# Mutations in a helical minibinder against YfaZ

A tyrosine on one strand of YfaZ, a protein from Oceanospirillaceae, stood out in a site otherwise rich in leucine, glycine and proline. An 89-residue minibinder covered this site with two helices. All structures and binding outcomes here were computed, and none came from an assay.

Target sequence: MKAPISHKLSSALTLACAVAFSASAQAGDFELQLSDDSVYAEVSSPDSTPMRFSAGYLYHEDSRNVMNLDFHAQNKSSFQGNDTHVGLGMKGIGYHEHNLDGLGMGLGGFGEIELNQVPGLSLGGSLHYSPSILTFSDVDDFLWLEAYSNYAVMPNAAVQFGYRYIKADMEEGKDRSLESSAFLGIRFQF

Starting binder sequence: RFFYNRRRRRRRRRRLSSDDDDDDDDDDDDNDENQILFRIMFKIQIPMFKSLAKKADDDDDDDDDDDDEAEILRWLASILEHIYHILFN

The binder's first helix ran from the target's Pro50 across Ala73, Val86 and Leu88 to Leu107. Its second helix covered the tyrosine, Tyr129, along with Leu127 and Pro131. Each mutant was built on and compared with the reference, meaning the best design at that point.

## N34A

Binder Asn34, in the first helix, rested against the target's loop residue Pro50. Following N34A, the complex showed impaired predicted binding. The mutant could not be placed reliably, so any role for the missing amide remained an inference. Asn34 stayed.

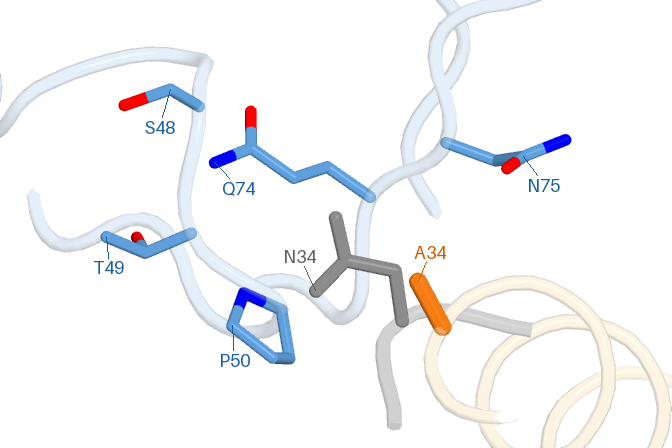
N34A near target Ser48, Thr49, Pro50, Gln74 and Asn75, with the old side chain gray, the new one orange and the target's residues blue. Throughout, dashed lines are the polar contacts of just the one model drawn; the text goes by what most predictions agree on, which may be fewer bonds.

## L80D

Binder Leu80, in the second helix, packed against target Leu88. Given L80D, predicted binding rose, and this mutant became the reference. Asp80 only grazed Leu88, while binder Met41 lost its contact with target Gly89 and binder Gln45 lost its hydrogen bond to that glycine's backbone. These losses did not explain the gain, though they suggested that a greasy side chain was dispensable at position 80.

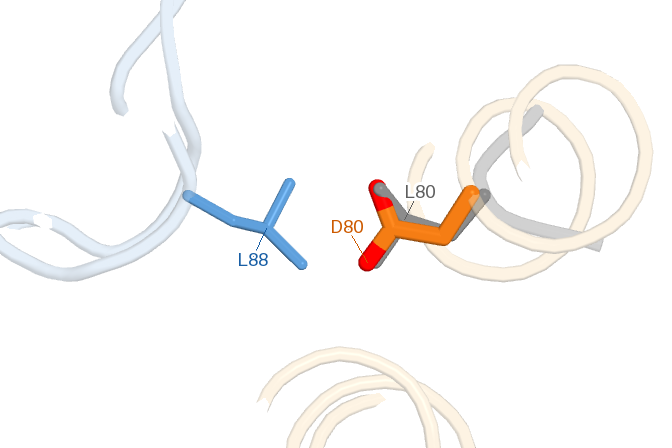
L80D beside target Leu88.

## L52F and L73I

Binder Leu52, in the first helix, brushed target Leu107, Pro131 and Ile133, while Leu73, in the second, lay against Tyr129 and Pro131. With L52F and L73I, the complex was predicted to form far less readily. No dependable pose emerged. The larger ring may have crowded the interface, or isoleucine's branch near the backbone may have fitted poorly, but neither was tested alone. Both leucines stayed.

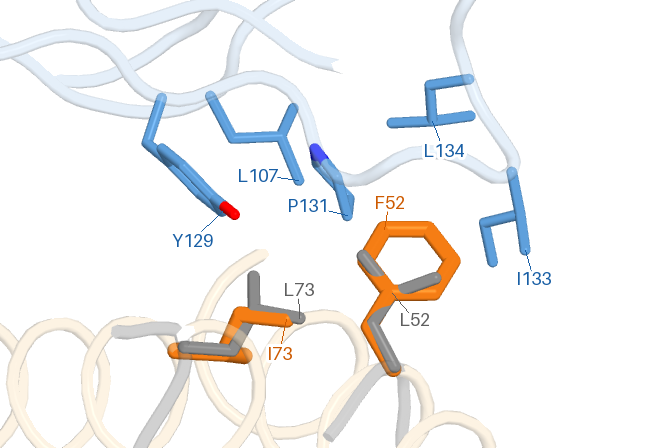
L52F and L73I among target Leu107, Tyr129, Pro131, Ile133 and Leu134.

## F2L

Binder Phe2, in the N-terminal loop, had no lasting contact with the target. Following F2L, the binder was expected to bind about as tightly as the reference. Leucine found no partner either, which probably explained the indifference. The mutation was not kept.

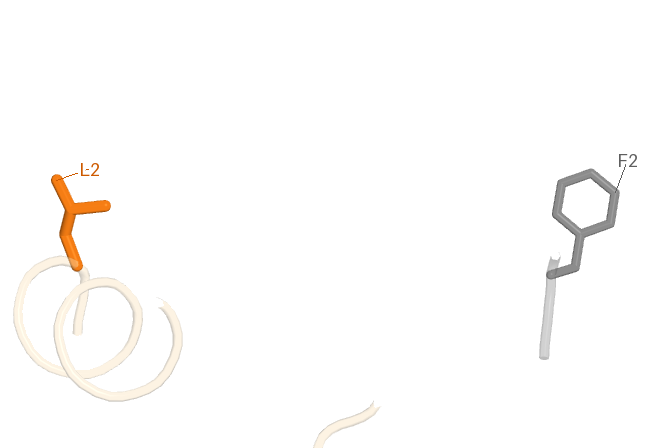
F2L, with the old binder laid onto the new pose and no target residue close enough to draw.

## E69V and L76A

In the second helix, binder Glu69 packed on target Tyr129 and Pro131 and hydrogen-bonded to Ser132, including its backbone, but sat near the like charge of Asp141. Binder Leu76 covered target Leu127 and Tyr129. The model indicated that E69V with L76A greatly weakened the interface. The mutant's position was uncertain. Valine could not make side-chain hydrogen bonds and alanine offered little packing surface, so either or both could have been responsible. Neither was retained.

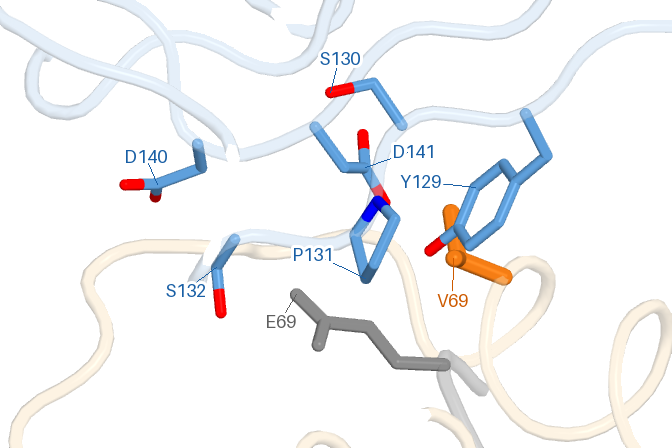
E69V near target Tyr129, Pro131, Ser132, Asp140 and Asp141, with the mutant laid onto the earlier design's pose.

## N34M

N34M put a longer, nonpolar side chain in place of binder Asn34, which still touched target Pro50. The mutant's predicted affinity declined sharply. With no trustworthy pose, the cause could not be traced to particular contacts, and the reference was unchanged.

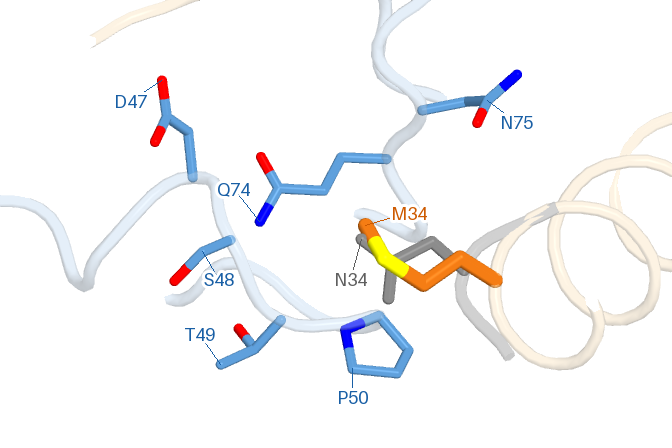
N34M beside target Asp47, Ser48, Thr49, Pro50, Gln74 and Asn75.

## F38L

Binder Phe38, in the first helix, lay across target Ala73, Gln74, Asn75, Val86 and Gly87. Following F38L, the complex showed greatly improved predicted binding, and the mutant became the reference, carrying L80D with it.

Leu38 gave up Gln74, kept the other partners and reached Leu88. Binder Asn34 also gained contact with target Asn75. Alanine and glycine leave a strand's surface low, and leucine plausibly settled onto this patch better than a rigid ring, letting the neighboring turn of helix approach.

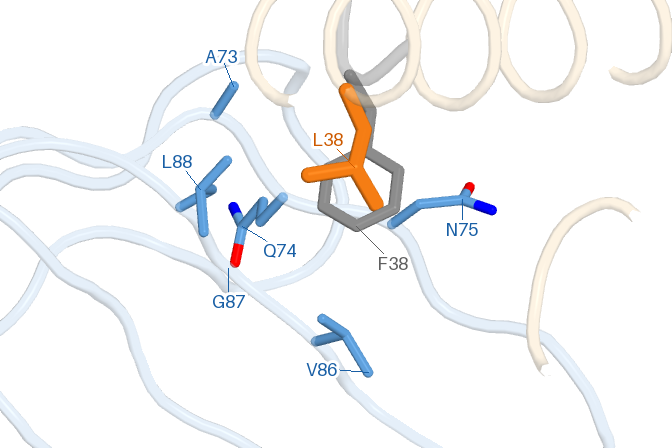
F38L over target Ala73, Gln74, Asn75, Val86, Gly87 and Leu88.

## E69Q and L76M

Binder Glu69 still bonded to target Ser132 close to Asp141, and Leu76 still packed on Leu127 and Tyr129. Given E69Q and L76M together, predicted binding rose, and both entered the reference.

Gln69 kept Tyr129 and the Ser132 hydrogen bonds, let go of Pro131, packed against Asp141 and formed a hydrogen bond to Asp140. Met76 added target His128 to the leucine's former partners. A neutral amide probably relieved repulsion while donating to a carboxylate, and flexible methionine may have spread further along the strand, but their contributions could not be separated. The gain came despite binder Asp65 now lying near the like charge of target Asp169.

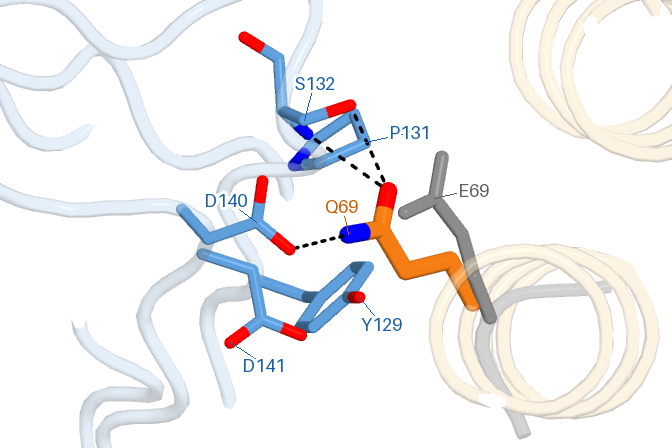
E69Q with target Tyr129, Pro131, Ser132, Asp140 and Asp141.

## F2L and F3Y

Neither Phe2 nor Phe3, in the binder's N-terminal loop, held on to the target. With F2L and F3Y, the complex was predicted to form about as readily as before. The replacements made no steady contacts, and binder Leu38 lost its contact with target Leu88 at no evident cost. Neither mutation was carried forward.

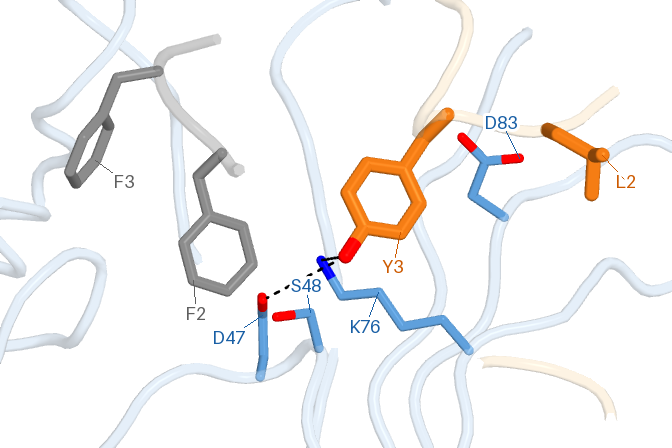
F2L and F3Y with target Asp47, Ser48, Lys76 and Asp83, the old binder laid onto the new pose.

## L38F

Binder Leu38 covered target Ala73, Asn75, Val86, Gly87 and Leu88. Following the reversion L38F, the binder was expected to bind less tightly. The ring regained Gln74 but lost Ala73, while binder Glu33 left target Pro50 and Asn34 left Asn75. This supported the inference that phenylalanine held this end of the helix in a poorer position. Leu38 stayed.

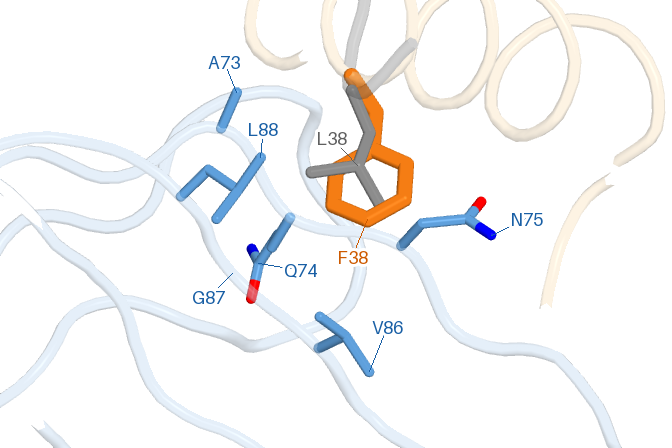
L38F over target Ala73, Gln74, Asn75, Val86, Gly87 and Leu88.

## F42D

Binder Phe42, in the first helix, packed on target Leu88. In the model, F42D greatly weakened the interface. Asp42 still touched Leu88, but binder Leu38 lost target Val86 and Gln69 lost Tyr129. A short, charged side chain probably covered the leucine poorly and unsettled both helices. Phe42 was retained.

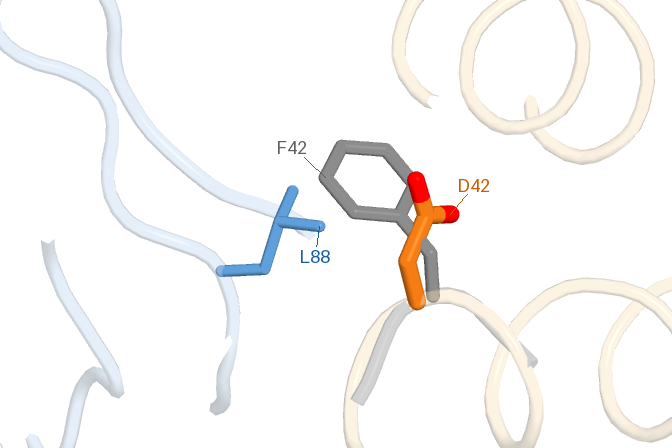
F42D beside target Leu88.

## F2L

F2L was applied alone to the updated reference, where binder Phe2 still had no stable partner. Predicted affinity held about steady. Leu2 likewise stayed free of the target. Binder Asp65 moved away from target Asp140 and Asp169, and Gln69 lost its packing on Tyr129, shifts with no clear link to the mutation. The reference stood.

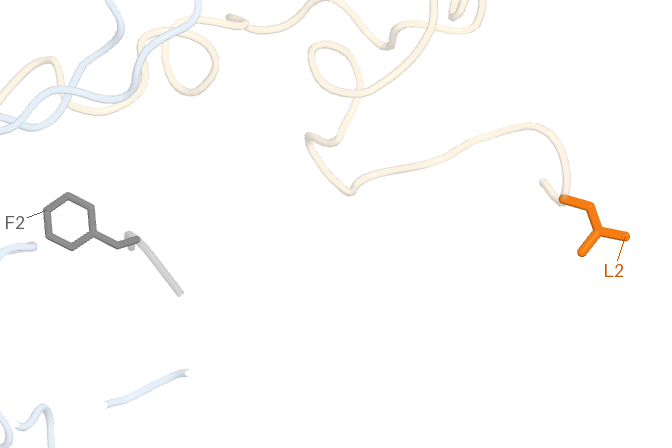
F2L, with the old binder laid onto the new pose and no target residue within drawing range.

## F3Y

F3Y added a hydroxyl to binder Phe3, which made no persistent target contact. Following this mutation, the complex showed essentially unchanged predicted binding. Tyr3 also lacked a steady partner, so the hydroxyl apparently had nothing to contribute. It was not kept.

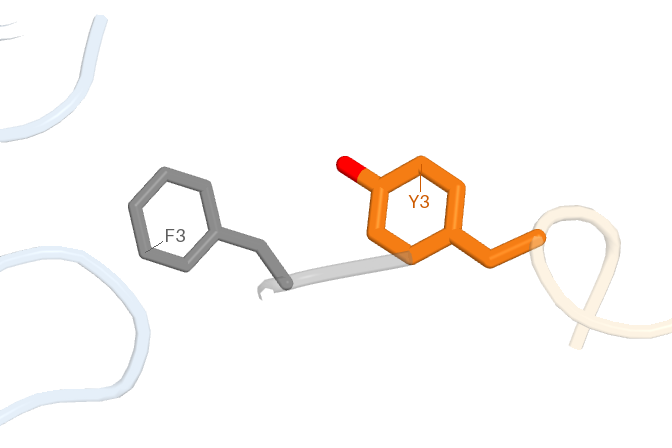
F3Y, with the old binder laid onto the new pose and no target residue near enough to show.

## N34M

Binder Asn34 by now hydrogen-bonded to the backbone of target Ser48 and Thr49 and packed on Pro50 and Asn75. Given N34M in this background, predicted binding stayed about level.

Met34 lost the hydrogen bonds but packed against all those residues and Gln74, while binder Leu38 lost target Val86. Packing may have compensated for the polar bonds. Since the same mutation had earlier been very costly in the model, tolerance seemed to depend on the intervening changes at positions 38, 69 and 76. Asn34 stayed.

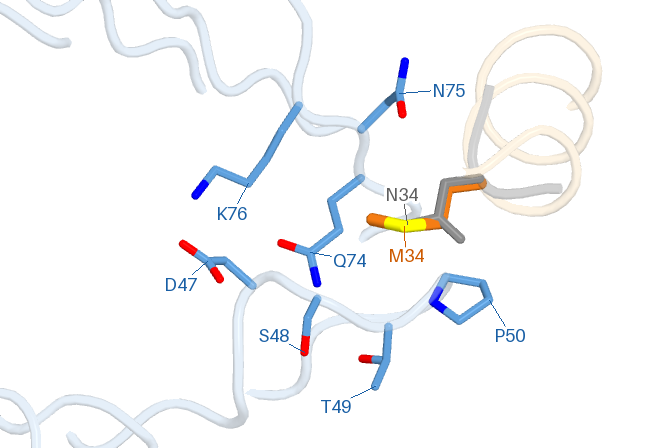
N34M among target Asp47, Ser48, Thr49, Pro50, Gln74, Asn75 and Lys76.

## F2L and F42V

Binder Phe2 had no regular target contact, whereas Phe42 lay on target Leu88. With F2L and F42V, the complex was predicted to form far less readily, and the pair was dropped.

Leu2 remained unengaged. Val42 still touched Leu88, but binder Gln45 lost that residue and Glu33 lost target Pro50. Because F2L alone had made little difference, F42V was the likely cause. Together with F42D, this suggested that position 42 needed bulk as well as nonpolar character.

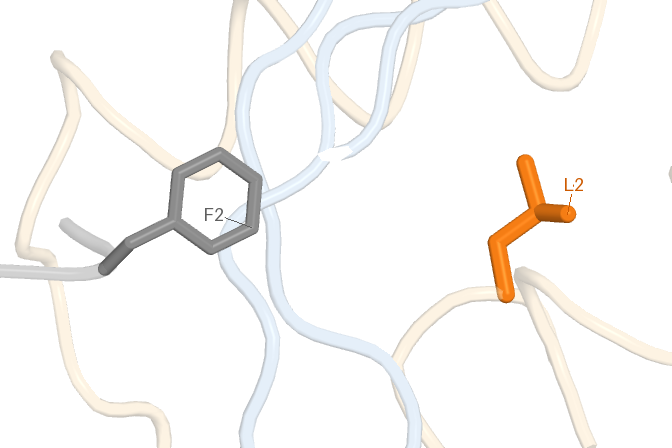
F2L, with the old binder laid onto the new pose and no target residue close enough to appear.

## The resulting design

The best design carried F38L, E69Q, L76M and L80D. Its predicted binding was far better than the starting binder's, and its interface was modelled with confidence.

Final binder sequence: RFFYNRRRRRRRRRRLSSDDDDDDDDDDDDNDENQILLRIMFKIQIPMFKSLAKKADDDDDDDDDDDDQAEILRWMASIDEHIYHILFN

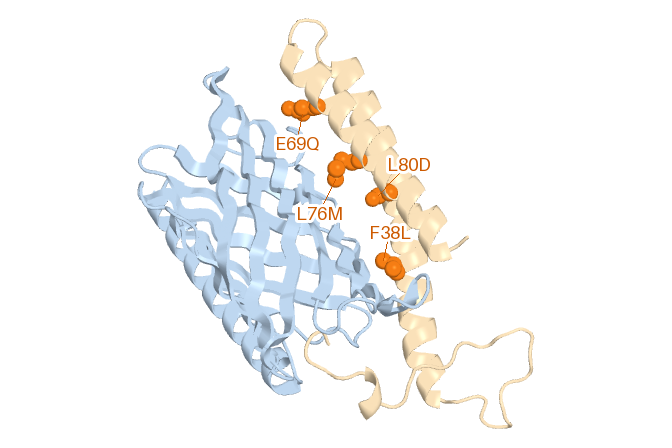
The whole final complex, with the target pale blue, the binder pale orange and the side chains that differ from the start as orange spheres.

## What YfaZ asked of a binder

The predictions favored nonpolar side chains of suitable shape over the target's strands. In the binder's first helix, that meant leucine rather than phenylalanine at 38, over target Ala73, Val86 and Gly87, and a large ring at 42, against Leu88. Asparagine at 34 suited the Ser48 to Pro50 loop, with methionine tolerated only in the later background. Binder Leu37, Met41, Gln45, Met48 and Phe49 completed this face but were never varied.

In the second helix, the predictions favored a pairing: a neutral hydrogen-bonding amide at 69, beside target Ser132, Asp140 and Asp141, and methionine at 76, over Leu127 to Tyr129. Aspartate was preferred to leucine at 80 for unclear reasons, and the mutations at 2 and 3 mattered little. The models argued against small or acidic residues at 42, against E69V combined with L76A, and against L52F combined with L73I.